The starting design is a 71-residue minibinder that rests two helices against its target, a tautomerase from Actinomycetes.

Target sequence: MPFVRITLSSDRPEPMRAAVAEGVRSALVSAIGVPPDDRFLIVDAQPATAFHVDRHFLDGDRRDPVVVEITLTHGRTRDMKLALYQTIVANLSEVGVRPDDVLIMLHETGREDWSLGGGKTQLLDEDLIRKHGWSPPEA

Starting binder sequence: MSPEELAQYRRDAVQMLEDMRAFLEDWKAEGHTPAQIRKAGRLYFGWFLFSREVDDPELDAANEALLDEFD

The two are predicted to dock like this:
């Protein structure tokens, strides 16, 4: 049940922003096994002037950044995370986003750190875990 | 879907194909390959269906016919 925020320039055409969203969504499914019907994704289009990203950090060239923040529970391996980053970059490259423009950050949490409505901790509820196919909590 | 919701969905689908065509024509003019164009169009279409939680084989066929124009 990852929560995704994609921040990118409103100067990018809407069809491209939609394609970026789908590229990230499908990468979560294929690389780290997110259920295909999971839907917690915000596309946050901002004026280009709002972006203050170091253009040449680590010898890159960031001309029009696409920032992908993914919050998810612990439990994925390092290899799964690396595959996810590479899959996101590959998918977004196919729709015209330069690899150097893709910035990805993972925020790993416990299941108790989520309240998805009503002040409840749904990610700890065994009936909901089974219904939605989430991984069980680790002991 | 109510008749009103269905009518709105149909208007949205027409607008999506028009927006896609305009975007892909710009991409062709910028030198993108037919393979790149087809992939971008399929991702945009996939998001359109996903975001509306629908399955629409007739629109899928229309989308593929539009993408074939860029081969």
């Amino acid at each position: 049940m990852p929560f995704v925020r994609i921040t990118l320039s409103s100067d990018r055409p809407e069809p491209m922003r939609a394609a970026v969203a789908e590229g990230v969504r499908s990468a979560l499914v294929s690389a780290i096994g997110v259920p295909p019907d999971d839907r917690f994704l915000i596309v946050d289009a901002q004026p280009a002037t709002a972006f203050h990203v170091d253009r040449h950090f680590l010898d890159g060239d960031r001309r029009d950044p696409v920032v992908v923040e993914i919050t998810l529970t612990h439990g994925r391996t390092r290899d799964m995370k690396l595959a996810l980053y590479q899959t996101i970059v590959a998918n977004l490259s196919e729709v015209g986003v330069r690899p150097d423009d893709v910035l990805i950050m993972l925020h790993e949490t416990g299941r108790e750190d989520w309240s998805l409505g009503g002040g409840k901790t749904q990610l700890l509820d065994e009936d909901l875990i089974r219904k939605h196919g989430w991984s069980p909590p680790e002991a | 879907m109510s008749p009103e919701e269905l009518a709105q969905y149909r208007r949205d689908a027409v607008q999506m194909l028009e927006d896609m065509r305009a975007f892909l024509e710009d991409w062709k003019a910028e030198g993108h390959t037919p393979a790149q164009i087809r992939k971008a169009g399929r991702l945009y279409f996939g998001w359109f269906l996903f975001s509306r939680e629908v399955d629409d084989p007739e629109l899928d066929a229309a989308n593929e016919a539009l993408l074939d124009e860029f081969d």

From the binder's first helix, Phe23 lies against target Pro13, Pro15 and Met16, Trp27 meets target Val95 and Gly96, and Asp19 sits near target Glu14. The second helix sets Lys39 against target Glu94 and lays Leu43, Tyr44 and Trp47 along the target helix that includes Ala18 and Glu22. Binder Phe50 and the loop residue Glu53 both reach target Arg39. All structures and binding effects described here are computed rather than measured, so experiments could give different results.

The first variant carries Asp19His, replacing a first-helix aspartate that lies close to the like charge of target Glu14. Predicted affinity is essentially unchanged, and the starting design remains the running best. The histidine only grazes target Glu14 and Pro15, which suggests that the repulsion costs little and the ring adds little.

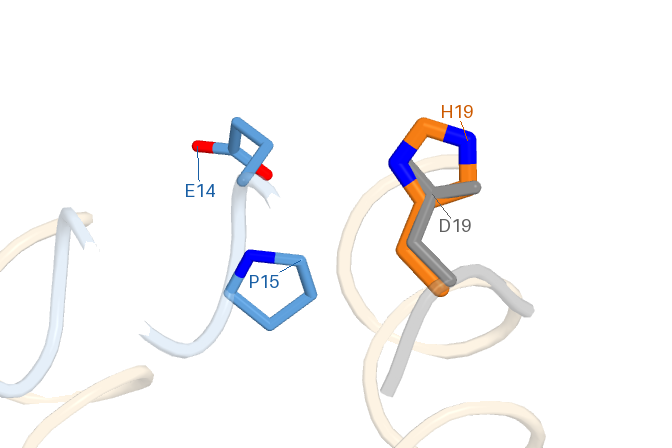
Asp19His near target Glu14 and Pro15, with the old side chain in gray, the new one in orange and target residues in blue. Throughout, dashed lines are the polar contacts of just the one model drawn; the description keeps to bonds found in a majority of the models.

Trp27Glu exchanges the first-helix tryptophan that rests on target Val95 and Gly96 for an acidic residue. The substitution is expected to enhance affinity and is carried forward. Glu27 makes only marginal contact with target Met16 and Val95. Elsewhere, target Glu14 loses both its proximity to binder Asp19 and its hydrogen bond with binder Tyr44. The binder may be settling differently, but the local contacts do not explain the gain.

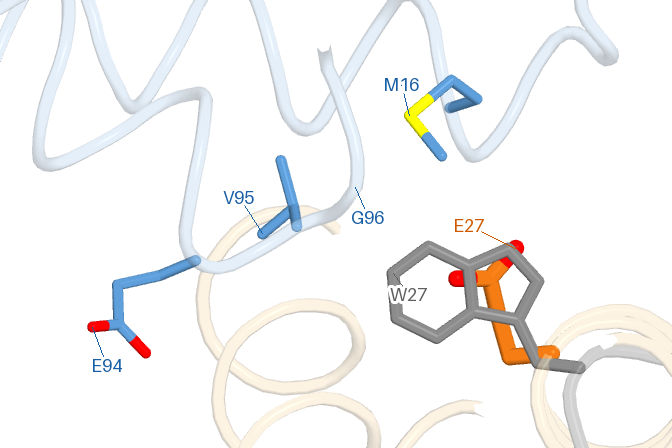
Trp27Glu with target Met16, Glu94, Val95 and Gly96.

In the new running best, binder Phe23 covers target Pro15 and Met16, and Phe23Asp puts a carboxylate in its place. Predicted affinity is far lower, and the variant is set aside. It has no reliable modelled placement on the target, probably because a short, charged side chain cannot cover this nonpolar patch and is costly to remove from water.

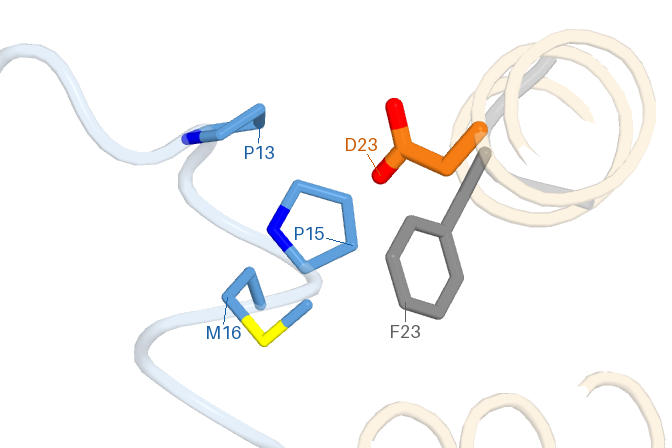
Phe23Asp, overlaid on the earlier design's pose, beside target Pro13, Pro15 and Met16.

Glu53Asp shortens the binder loop residue that lies against target Arg39 and forms a salt bridge with it. This variant underperforms the running best in silico, so glutamate stays. Aspartate keeps both the packing and the salt bridge, leaving no lost contact to account for the result. Its shorter reach may make the pairing more strained.

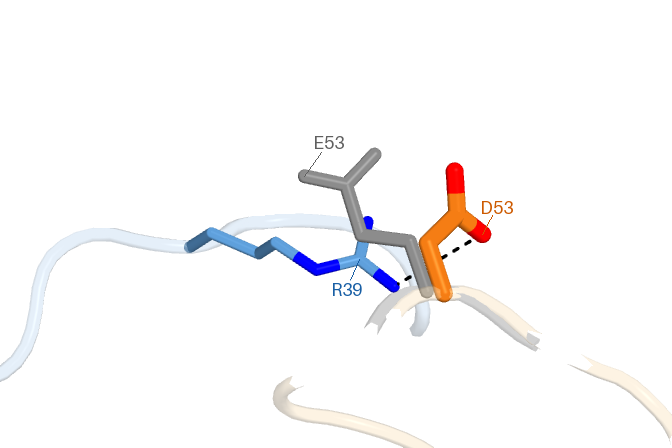
Glu53Asp next to target Arg39.

Glu27Ala trims the first-helix glutamate, which just brushes target Met16 and Val95, to a methyl side chain. The substitution is computed to be strongly unfavorable and is not kept. Alanine has no consistent contact with the target, though losing so light a touch hardly explains so large an effect. Since glutamate fares better than both tryptophan and alanine, its charge or polarity may matter more than a simple reduction in bulk.

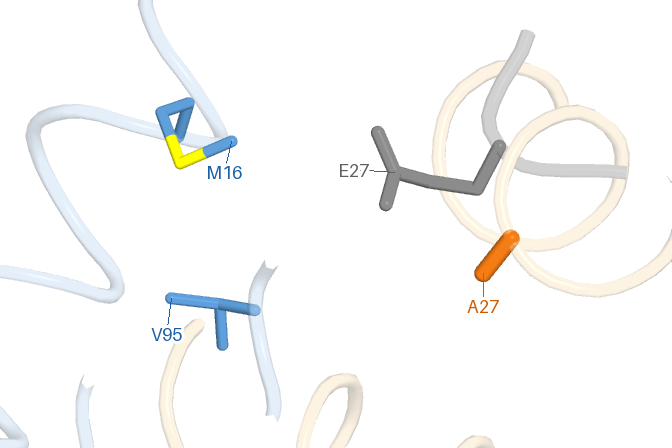
Glu27Ala with target Met16 and Val95.

On the second helix, Phe50Asp replaces a residue that leans on target Arg25 and Arg39 and has a backbone hydrogen bond to the latter. It is expected to reduce affinity sharply, and Phe50 is retained. No dependable bound arrangement emerges. An acid might seem suited to two arginines, but the site appears to favor a broad ring that can lie against their aliphatic stems and flat charged ends.

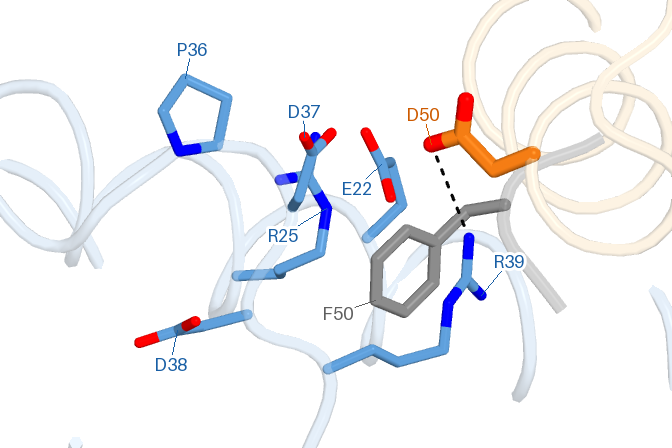
Phe50Asp among target Glu22, Arg25, Pro36, Asp37, Asp38 and Arg39.

Lys39His alters the second-helix lysine that, in the running best, lies alongside target Glu94. The change is predicted to be very harmful and is dropped. The variant's position on the target is uncertain. Histidine is shorter than lysine and mostly uncharged at neutral pH, so it plausibly lacks both the reach and the charge that suit this acidic neighbor.

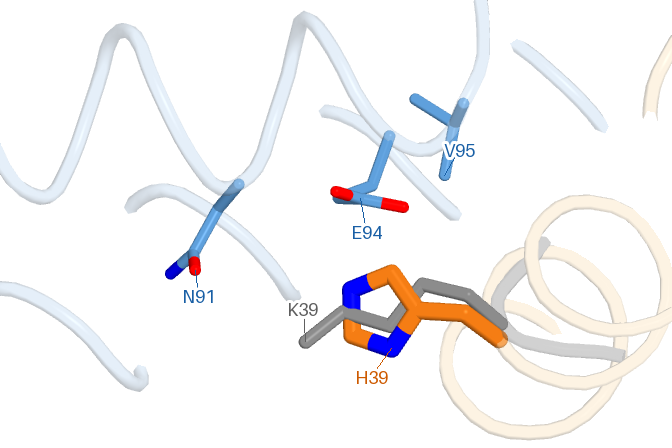
Binder Lys39His with target Asn91, Glu94 and Val95.

Ser51Thr adds a methyl group to a second-helix serine in glancing contact with target Arg39. Predicted affinity is higher, and this variant, which also carries Glu27, becomes the running best. Threonine touches the arginine just as lightly, so the contacts offer no explanation. One possibility is that its branched side chain steadies the binder around Phe50 and Glu53.

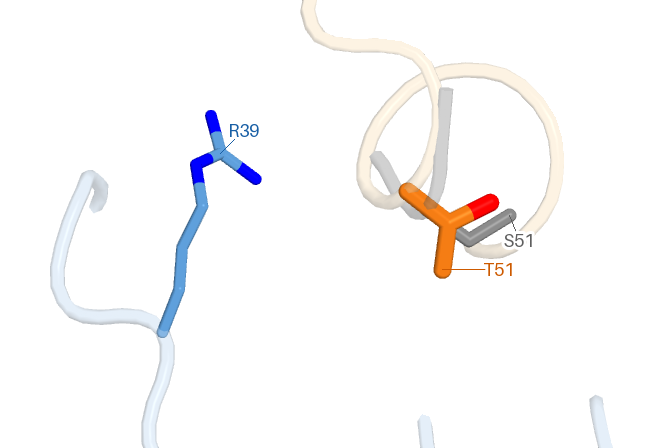
Ser51Thr beside target Arg39.

Glu53Asp is now made with Thr51 present, where binder Glu53 still has its packing and salt bridge with target Arg39. The variant underperforms by a wide margin in silico and is discarded. Aspartate again preserves both interactions. A loss in both backgrounds suggests that the length of glutamate matters even when the charge is conserved.

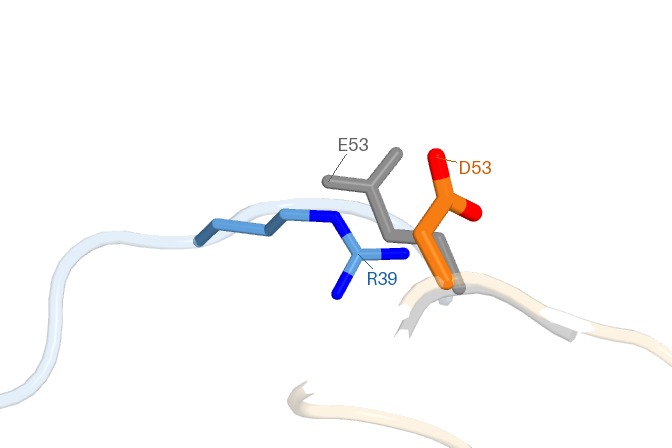
Glu53Asp in the Thr51 background, with target Arg39.

Trp47Lys replaces the second-helix tryptophan that spans target Ala18, Ala21 and Glu22 on a helix and Leu41 on a strand. The substitution is computed to be highly unfavorable, leaving the running best as it is. The variant cannot be placed on the target with confidence. A narrow, charged lysine is probably a poor substitute for the indole ring on this largely nonpolar surface, even with target Glu22 nearby.

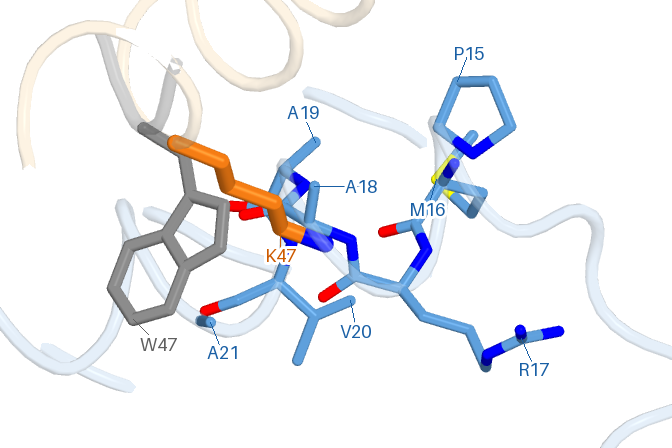
Trp47Lys, overlaid on the earlier design's pose, with target residues Pro15 through Ala21.

Phe50Glu places a longer acid than aspartate at the binder position that rests on target Arg25 and Arg39. Predicted affinity is much lower, so phenylalanine remains. As with aspartate, there is no well-defined complex. The extra reach does not compensate, which supports the inference that packing here counts for more than complementary charge.

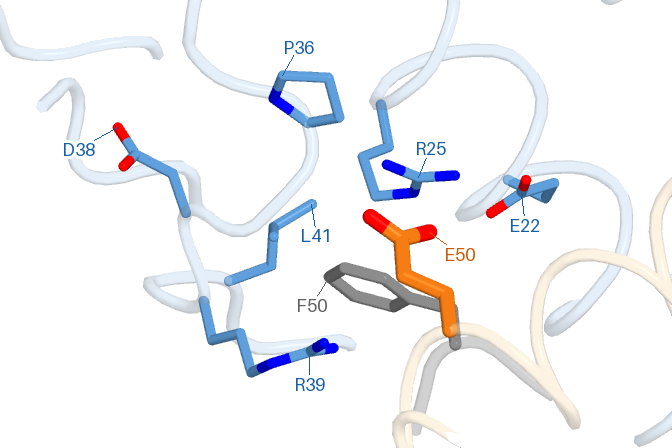
Phe50Glu, overlaid on the earlier design's pose, with target Glu22, Arg25, Pro36, Asp38, Arg39 and Leu41.

Lys39Arg conserves the charge of a binder lysine that now contacts target Glu94 and Val95 and forms a salt bridge with the glutamate. The substitution is expected to reduce affinity and is not adopted. The arginine keeps the salt bridge and the contact with target Val95 but no longer packs against Glu94. Its penalty is milder than that of histidine, consistent with positive charge supplying part of the benefit and the fit of the lysine chain supplying more.

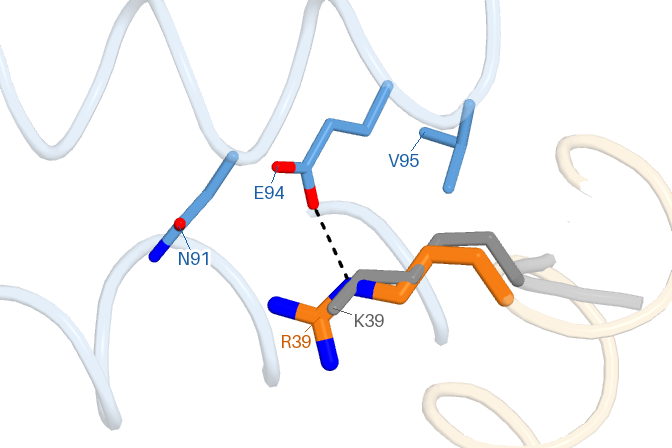
Binder Lys39Arg with target Asn91, Glu94 and Val95.

Gly46Asn introduces a side chain at a second-helix position that scarcely reaches target Glu22. It is predicted to be helpful and joins Glu27 and Thr51 in the running best. Asparagine packs against target Glu22, and its polar amide is a reasonable neighbor for a carboxylate. The gain may come from this added contact, from replacing a flexible glycine within a helix, or from both.

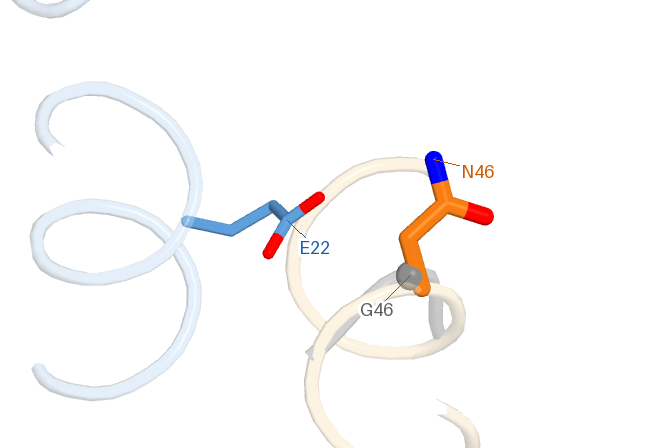
Gly46Asn next to target Glu22.

Trp47Ile puts a smaller, branched hydrophobic residue where the binder's indole covers target Ala18, Ala21, Glu22 and Leu41. In silico the variant greatly underperforms the running best, which keeps its tryptophan. No trustworthy binding geometry is obtained. Taken with the lysine result, this implies that nonpolar character alone is insufficient and that the site favors a large, flat side chain.

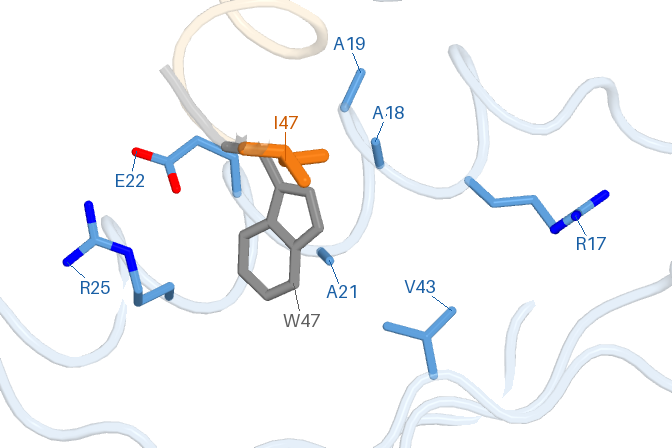
Trp47Ile, overlaid on the earlier design's pose, with target Arg17, Ala18, Ala19, Ala21, Glu22, Arg25 and Val43.

His32Thr changes a residue in the loop between the two binder helices, at the fringe of target Val95 and Gly96. The substitution is predicted to be harmless but brings no clear gain, and it is not carried forward. Threonine makes no lasting target contact, while binder Gln36 comes to rest on target Val95. Either these small changes offset each other or position 32 contributes little.

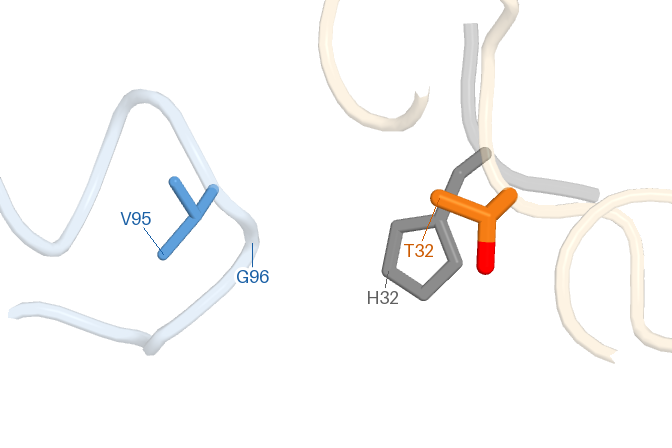
His32Thr near target Val95 and Gly96.

Glu53Trp installs a bulky aromatic residue in the binder loop, where the glutamate of the running best lies against target Arg39 without a modelled salt bridge. The change is computed to be strongly unfavorable and is rejected. Tryptophan also lies against the arginine, so contact alone does not distinguish them. With aspartate also disfavored, the position seems to prefer the combined length, flexibility and charge of glutamate.

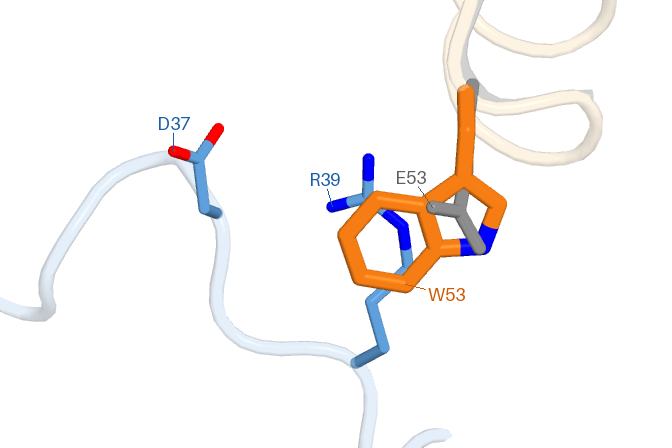
Glu53Trp with target Asp37 and Arg39.

Leu43Phe enlarges the second-helix residue that sits on target Ala19 and Glu22. Predicted affinity is about the same, and leucine is kept. Phenylalanine retains those contacts and extends to target Gly23, Asn91 and Val95, while binder His32 settles against target Gly96. The site evidently has room for a ring, but the cost of accommodating it may cancel the value of the wider contact.

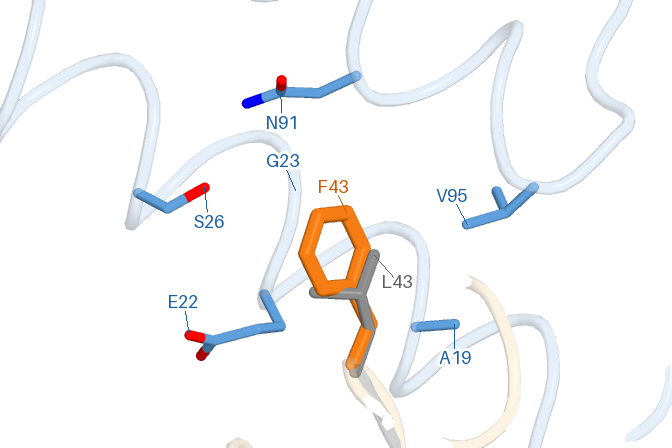
Leu43Phe among target Ala19, Glu22, Gly23, Ser26, Asn91 and Val95.

The best design overall combines Trp27Glu, Gly46Asn and Ser51Thr. Its predicted affinity is far higher than that of the starting design, and its interface is modelled with confidence.

Final binder sequence: MSPEELAQYRRDAVQMLEDMRAFLEDEKAEGHTPAQIRKAGRLYFNWFLFTREVDDPELDAANEALLDEFD

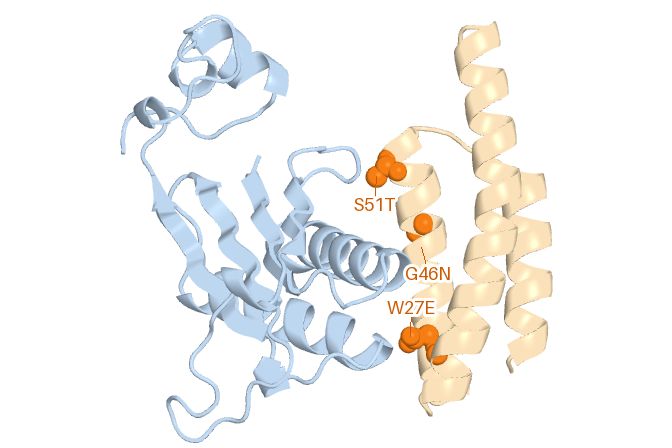
The final complex, with the target in pale blue, the binder in pale orange and the side chains that differ from the start as orange spheres.

For this target, the predictions favor a binder built around aromatic side chains: Phe23 on target Pro15 and Met16, Trp47 across target Ala18, Ala21, Glu22 and Leu41, and Phe50 against target Arg25 and Arg39. They also favor long, flexible charged residues on either side, with binder Lys39 facing target Glu94 and binder Glu53 facing target Arg39. Binder Ala40, Leu43 and Tyr44 complete the modelled interface, and position 43 accepts leucine or phenylalanine about equally. Around this core, the preferred binder residues are glutamate at 27, asparagine at 46 and threonine at 51, although only the asparagine shows a firmer target contact. The substitutions at binder positions 19 and 32 make little computed difference.

The predictions argue against acids at binder positions 23 and 50, lysine or isoleucine at 47, histidine at 39, tryptophan at 53, and alanine or tryptophan at 27. Even the charge-conserving Lys39Arg and Glu53Asp lower predicted affinity, so side-chain length and shape appear to matter alongside charge.